# Reading a nanobody interface with a bacterial PIN domain protein

The starting design is a 122-residue nanobody (VHH) that sits against a largely helical surface of its target, a bacterial PIN domain-containing protein.

Target sequence: MVDAGPLVALMNKSDQWHGWAAPTIRALGETLHTTEAMLAEVCHHLRLHRAAIGGLLAAIETGVLCMHPVFPVRVSRVRELMGKYGRMDLADATLVVLSEQYPRAKLITTDETDFKVYRRRDGSPVPAIMPQA

Starting design: QVQLVESGGGVVQAGGSLRLSCAASGSISNILVMAWYRQAPGNVRRLVAAIHIRLDLTNYEDSVRGRFTISRDNAENTVSLQMNSLKPEDTAIYYCNVITLSGGGFPTERSWGQGTQVTVSS

Predicted structure:
């Protein structure tokens, strides 16, 4: 699974996290997985970089970036999470939901502060890969 | 525009191997994805494997995963498909494809090779 930070970093060589994100994701050697809500956040962050958005859309078209549906089926769980965590935005909620569906999958994120707080329905944290402080 | 030259197709016995190659030329700095598609008789063209240039990641159709390997050579702008443990159902015309940024960087466009026949006899 992938958060907005690493995706933005991959598509923008000038991003502070590019040097971490590129080798980290390459070492996994697998397709990336995310949600449409998270894609919308990535595209907003890249709104002045239309070539990068084109690259993400090509990744989706060829299955290199795999999109997972959350709505409408999981909307009740998203509502619970956002009600419980005041700082949680919609995109973060969809990744927690995705982690519940794929419990062994690891989330690639630059947002250690938030994701170490969030808990899945069973009380466990989302498994994560983060930059070293 | 990107021009694509394919090679490596042929006839092979089941269980055998082939290596397809596709050399890209022209406006190659705008390539986002290099891929192989195939079209069996009476069917639509379907993705076999793709490599995303920016992400440096690959994807494979399930039926070829573990048997086929896509790779690229940045210095020569070449994408290859190593096909091992070939089966009769792999018989198809294989097309090289690239996705490029058009004009202002969006929308994207595709360029296709002429295709190369792969025939796997049982």
């Amino acid at each position: 699974m992938v958060d907005a930070g690493p995706l933005v970093a991959l598509m923008n060589k000038s991003d502070q996290w590019h040097g971490w994100a590129a080798p980290t994701i390459r070492a996994l050697g697998e397709t990336l997985h995310t949600t449409e809500a998270m894609l919308a956040e990535v595209c907003h962050h890249l709104r002045l970089h239309r070539a990068a958005i084109g690259g993400l859309l090509a990744a989706i078209e060829t299955g290199v970036l795999c999109m997972h549906p959350v709505f409408p089926v999981r909307v009740s769980r998203v509502r619970e999470l956002m009600g419980k965590y005041g700082r949680m935005d919609l995109a973060d909620a969809t990744l927690v939901v995705l982690s519940e569906q794929y419990p062994r999958a690891k989330l690639i994120t630059t947002d250690e502060t938030d994701f170490k707080v969030y808990r899945r329905r069973d009380g466990s944290p989302v498994p994560a890969i983060m930059p070293q402080a | 525009q990107v021009q694509l030259v394919e090679s490596g197709g042929g006839v092979v016995q089941a269980g055998g191997s082939l290596r397809l190659s596709c050399a890209a030329s022209g406006s190659i700095s705008n390539i986002l994805v290099m891929a192989w598609y195939r079209q069996a008789p009476g069917n639509v063209r379907r993705l076999v494997a793709a490599i995303h240039i920016r992400l440096d990641l690959t994807n494979y159709e399930d039926s070829v995963r573990g048997r086929f390997t896509i790779s690229r050579d940045n210095a020569e702008n070449t994408v290859s498909l190593q096909m091992n443990s070939l089966k009769p159902e792999d018989t198809a015309i294989y097309y090289c494809n690239v996705i490029t940024l058009s004009g202002g960087g969006f929308p994207t466009e595709r360029s296709w090779g002429q295709g190369t026949q792969v025939t796997v006899s049982s």

Numbering runs sequentially along each chain, without an antibody scheme. The binder's CDR1, CDR2 and framework Leu47 together cover the target helix from Gly55 to Thr62. CDR2 also reaches target Leu10, Ile25, Arg26 and Val64, while CDR3 extends from target Arg50 to Glu61.

All structures and binding effects here are computed predictions, with no experimental measurements behind them. Each mutant is compared with the parent sequence, meaning the best design so far.

## L32R

In what direction, if any, would L32R move binding to the target?

Prediction: Sharply downward, so the parent sequence stays.

Binder Leu32 in CDR1 rests on target Gly55. With arginine, the nanobody has no reliable modelled placement. Glycine leaves the helix backbone exposed, which probably suits a nonpolar neighbour better than a charge that needs water or a partner.

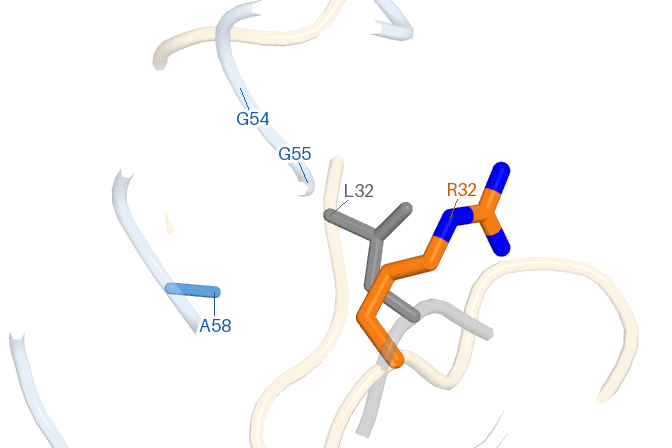
L32R near target Gly54, Gly55 and Ala58, with the old side chain in gray, the new one in orange and target residues in blue. Throughout, dashed lines are the polar contacts of just the one model drawn; the text goes by what most predictions agree on, which may be fewer bonds.

## P107N/R110D

Which direction does affinity for the target move with P107N/R110D?

Prediction: Far downward, and neither substitution is kept.

In the binder's CDR3, Pro107 makes no lasting target contact, while Arg110 forms a salt bridge with target Glu61. The mutant cannot be placed with confidence. Repulsion between aspartate and Glu61 is a plausible cause, although this pair does not separate the two effects.

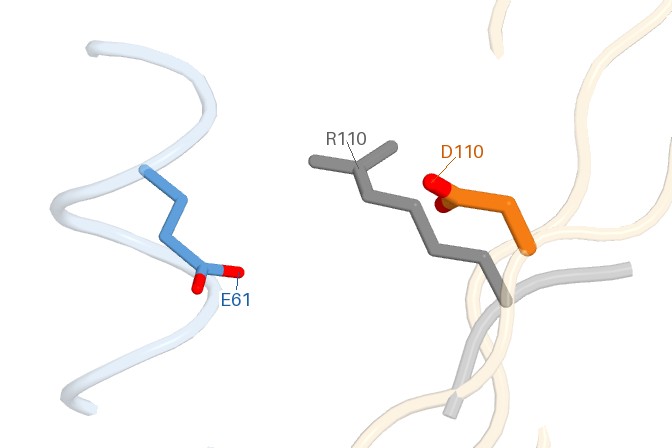
R110D beside target Glu61.

## L55M

True or false: the L55M mutant is predicted to bind less tightly than the parent sequence.

Prediction: False; it is expected to bind more tightly, and becomes the parent sequence.

Binder Leu55 in CDR2 touches target Leu10. Methionine keeps that contact and adds target Met11 and Ala59. Its longer, unbranched side chain seems to fill this nonpolar patch more completely.

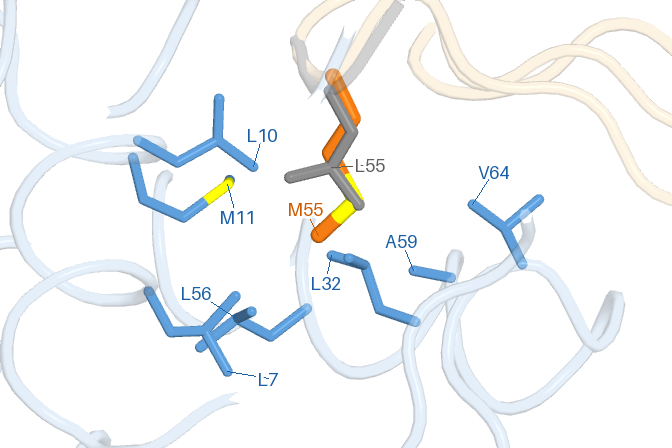
L55M among target residues including Leu10, Met11 and Ala59.

## R54V

Would you expect R54V to destabilise the binder–target complex?

Prediction: No, the modelled complex is stabilised, and R54V is carried forward.

Both arginine and valine at this CDR2 position lie against target Met11. Elsewhere, binder Phe106 gains contact with target Ile53. A compact nonpolar side chain may suit the methionine better than a long, charged one.

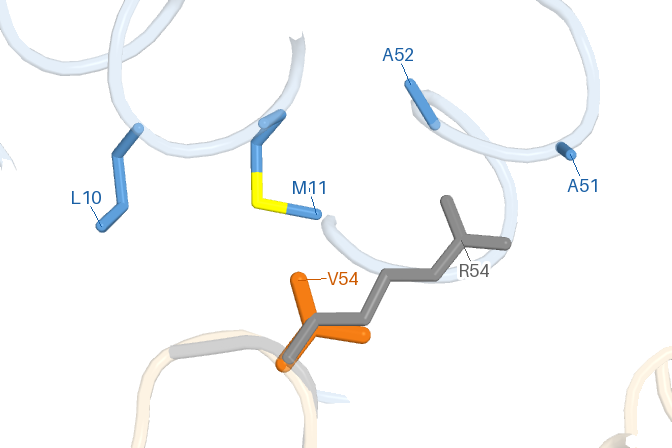
R54V near target Leu10, Met11, Ala51 and Ala52.

## F106Y

Good or bad for predicted binding: F106Y?

Prediction: Neither, so the parent sequence stands.

Binder Phe106 in CDR3 lies across target Arg50, Ile53, Gly54 and Leu57. Tyrosine retains all but Gly54. The shared aromatic ring probably does the work, with no evident benefit from the hydroxyl.

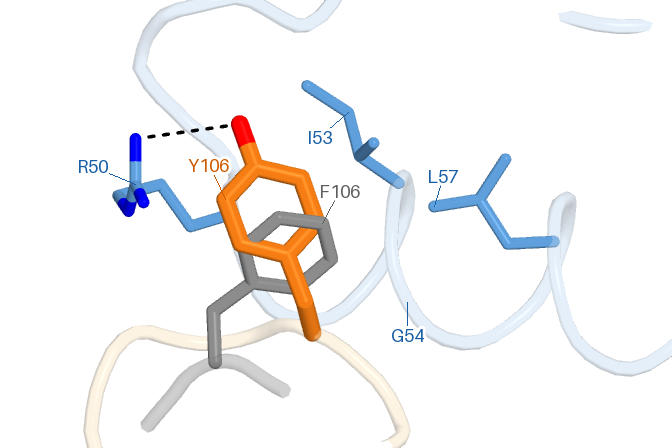
F106Y with target Arg50, Ile53, Gly54 and Leu57.

## F106Y/P107N

Could you tell me whether F106Y/P107N makes this nanobody a weaker binder?

Prediction: Not weaker; it is computed to be stronger, and both substitutions join the parent sequence.

Binder Tyr106 touches target Arg50 and Ile53 but gives up Gly54 and Leu57. Binder Asn107, like the proline, has no consistent target contact, and binder Arg110 loses its packing against target Glu61 while keeping the salt bridge.

These contacts do not explain the gain. Since F106Y alone is neutral, P107N appears to make the difference, by itself or with the tyrosine. Removing proline's backbone constraint may let CDR3 settle more comfortably.

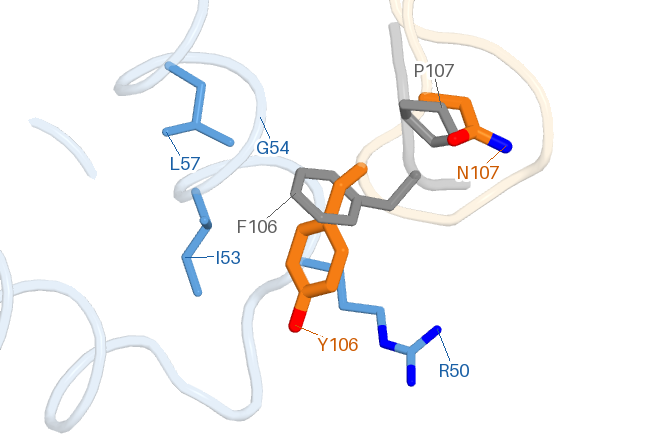
F106Y/P107N with target Arg50, Ile53, Gly54 and Leu57.

## T58L/N59Y

In what direction, if any, would T58L/N59Y move binding?

Prediction: Downward, and the pair is dropped.

In CDR2, binder Asn59 touches target Thr31, Gly63 and Val64 and hydrogen-bonds to the Thr62 backbone. Tyrosine loses that bond and the Thr31 contact. Binder position 58 only grazes the target with either side chain. The lost bond is a reasonable suspect, but neither substitution is isolated.

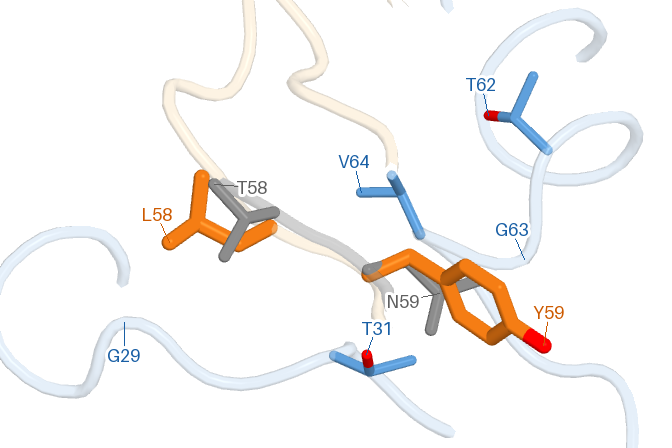
T58L/N59Y near target Thr31, Thr62, Gly63 and Val64.

## A50V/L57H

Which way does affinity move with A50V/L57H?

Prediction: Steeply downward, so the parent sequence is retained.

In CDR2, binder Ala50 touches target Thr62, and valine adds Val64. Binder Leu57 sits against target Ile25, Leu32 and Val64; histidine keeps these neighbours and hydrogen-bonds to the target backbone at Ile25 and Glu30. More hydrogen bonds appear elsewhere, but binder Val33, Leu47 and Asn59 lose their packing against target Ala58, Thr62 and Thr31, respectively.

Extra bulk at 50, polarity at 57 or both may shift the binder, and the new bonds apparently cannot compensate.

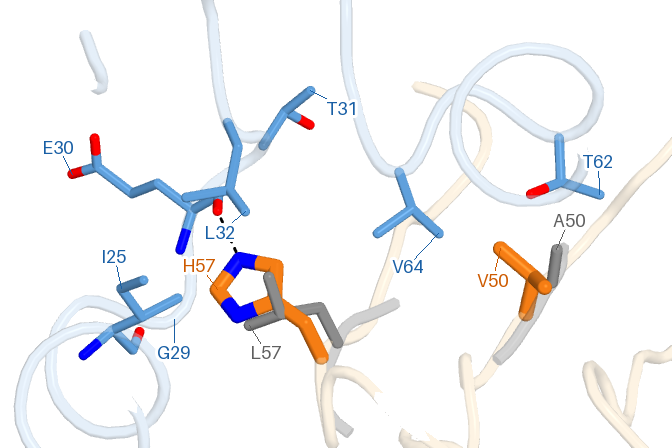
A50V/L57H with target Ile25, Glu30, Leu32, Thr62 and Val64.

## I99K

True or false: the I99K mutant is expected to bind less tightly than the parent sequence.

Prediction: True, and isoleucine stays.

Binder Ile99 in CDR3 only brushes target Ala58, Glu61 and Thr62. Lysine contacts Ala58 and forms a salt bridge with Glu61, but binder Arg110 loses its own bridge to that residue. One ion pair replaces another, perhaps at the added cost of partly burying lysine.

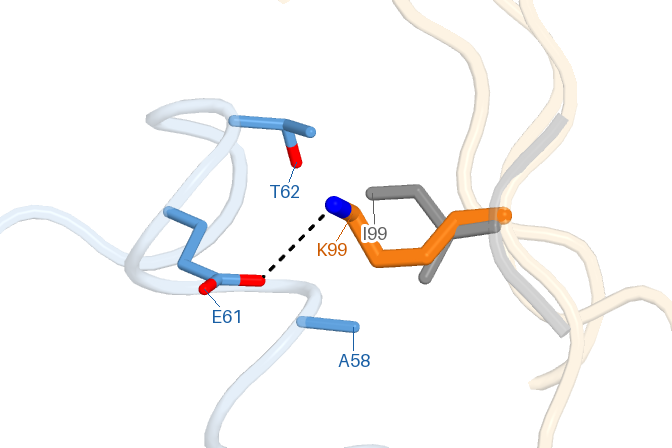
I99K near target Ala58, Glu61 and Thr62.

## H52Y

Would you expect H52Y to destabilise the complex?

Prediction: Yes, the modelled complex is greatly destabilised, and histidine is kept.

Binder His52 in CDR2 hydrogen-bonds to the backbone of target Gly55 and nestles against Gly55, Ala59 and Val64. Tyrosine bonds to target Thr62 instead. Binder Val33 loses target Ala58 and Thr62, and binder Leu47 also loses Thr62, although binder Leu32 and Val54 gain contacts. The larger ring probably pushes the nanobody out of its close fit on the helix.

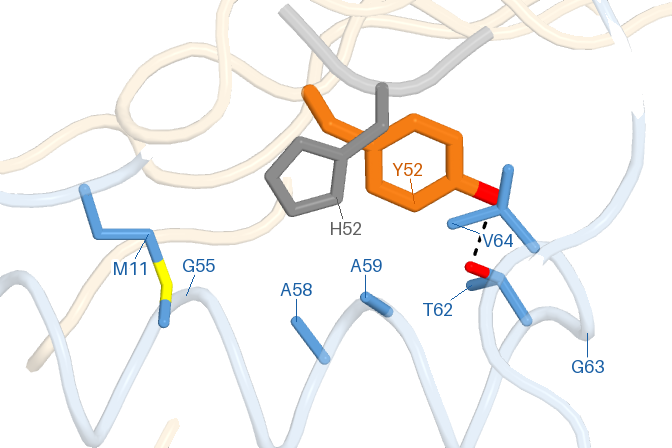
H52Y among target Gly55, Ala58, Ala59, Thr62 and Val64.

## D56A

Good or bad for predicted binding: D56A?

Prediction: Neither good nor bad, and the parent sequence is unchanged.

In the parent sequence, CDR2 residue Asp56 leans on target Arg26 without a salt bridge, and alanine does the same. Binder Leu57 loses contact with target Ile25 at no apparent cost. The negative charge seems dispensable.

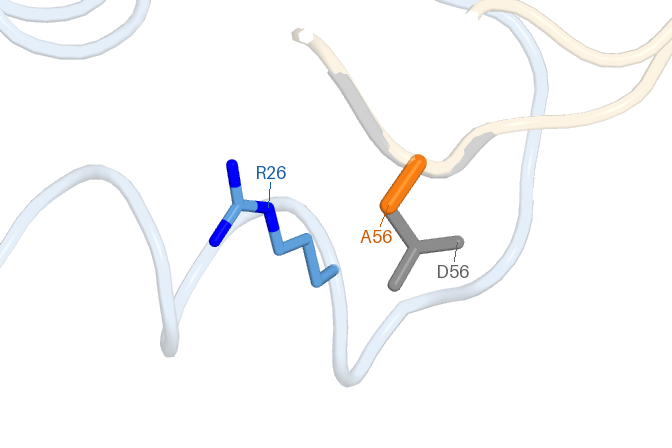
D56A beside target Arg26.

## L57Q

Might you tell me whether L57Q makes this a weaker binder?

Prediction: Yes, it is computed to be weaker, so leucine stays.

Binder Leu57 meets the nonpolar target residues Ile25, Leu32 and Val64. Glutamine keeps only Ile25, adding a hydrogen bond to its backbone. Binder Asp56 and Asn59 also lose contact with target Arg26 and Thr31, respectively. A polar amide appears to be a poor exchange for hydrophobic packing here.

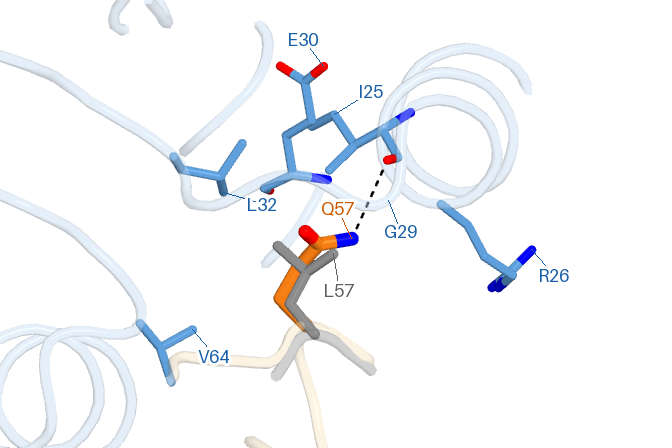
L57Q near target Ile25, Arg26, Leu32 and Val64.

## T58S

In what direction, if any, would T58S move binding?

Prediction: No clear direction; it stays about level, and the parent sequence stands.

Threonine and serine at binder position 58 both just skim target Thr31 and Val64, so the missing methyl group probably contributes little. Binder Leu57 again loses target Ile25 without an evident penalty.

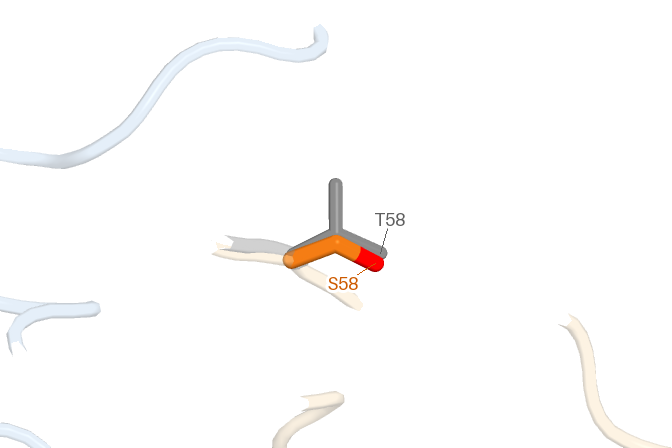
T58S, with no target residue close enough to be drawn.

## D56E/G105Y

Which direction does affinity move with D56E/G105Y?

Prediction: Essentially nowhere, and the pair is not adopted.

Binder Glu56 keeps aspartate's contact with target Arg26 and adds a salt bridge. In CDR3, Tyr105 rests against target Arg50, which glycine hardly reaches. The added contacts bring no net gain, perhaps because water competes for these charged partners, though opposing effects could also cancel.

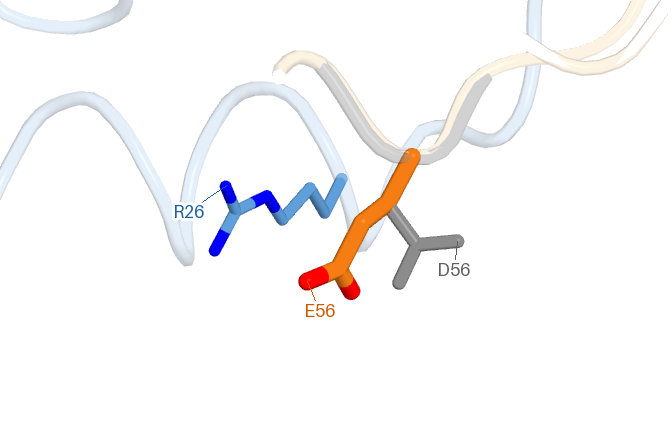
D56E beside target Arg26.

## L57I/L101F

True or false: the L57I/L101F mutant is predicted to bind less tightly than the parent sequence.

Prediction: True, and neither substitution is kept.

Binder Ile57 meets target Ile25, Leu32 and Val64, just as leucine does. In CDR3, Phe101 keeps leucine's contact with target Ala51 and adds Arg50. The contacts do not account for the decline; altered branching, a bulkier ring or both could be responsible.

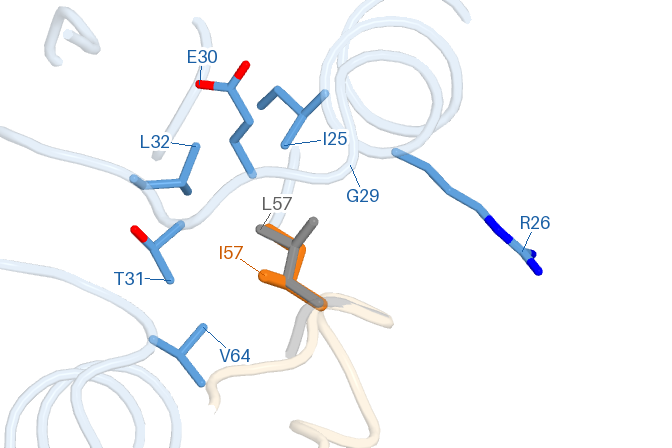
L57I among target residues including Ile25, Leu32 and Val64.

## R54V/L55M/F106Y/P107N

The best design overall carries these four substitutions. Its interface is modelled with confidence, and it is predicted to bind far better than the starting design.

Final design: QVQLVESGGGVVQAGGSLRLSCAASGSISNILVMAWYRQAPGNVRRLVAAIHIVMDLTNYEDSVRGRFTISRDNAENTVSLQMNSLKPEDTAIYYCNVITLSGGGYNTERSWGQGTQVTVSS

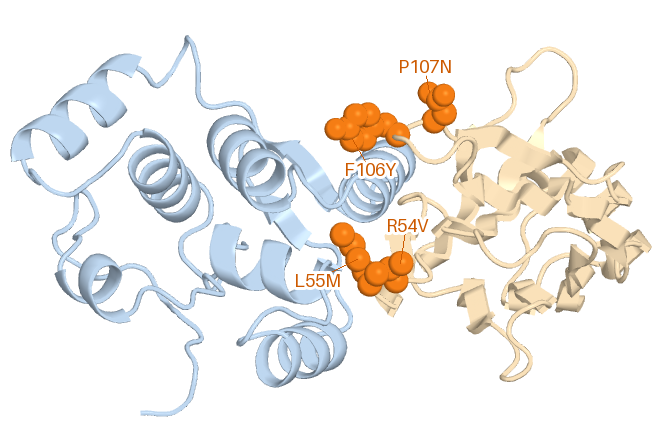
The whole final complex, with the target in pale blue, the binder in pale orange and the R54V/L55M/F106Y/P107N side chains as orange spheres.

## What this target wants from a binder

The predictions favor nonpolar CDR2 side chains on the target's hydrophobic patches: compact Val54 on Met11, flexible Met55 across Leu10, Met11 and Ala59, and Leu57 against Ile25, Leu32 and Val64. They also favor keeping binder His52 and Asn59, which hydrogen-bond to the target backbone, and binder Leu32, Val33, Leu47 and Ala50, which cover the helix from Gly55 to Thr62.

In CDR3, the favored arrangement has Leu101 on target Ala51, an aromatic residue at 106 by target Arg50 and Ile53, asparagine following Tyr106, and Arg110 paired with target Glu61. Binder position 56 tolerates alanine, and 58 tolerates serine.

The predictions argue against arginine at binder position 32, a larger ring at 52, polar residues at 57 and a competing positive charge at 99. Charge reversal at 110 and extra bulk at 50, 58, 59 or 101 are suspect, though seen only in paired substitutions. Here, new hydrogen bonds and salt bridges bring no predicted benefit when they displace existing contacts.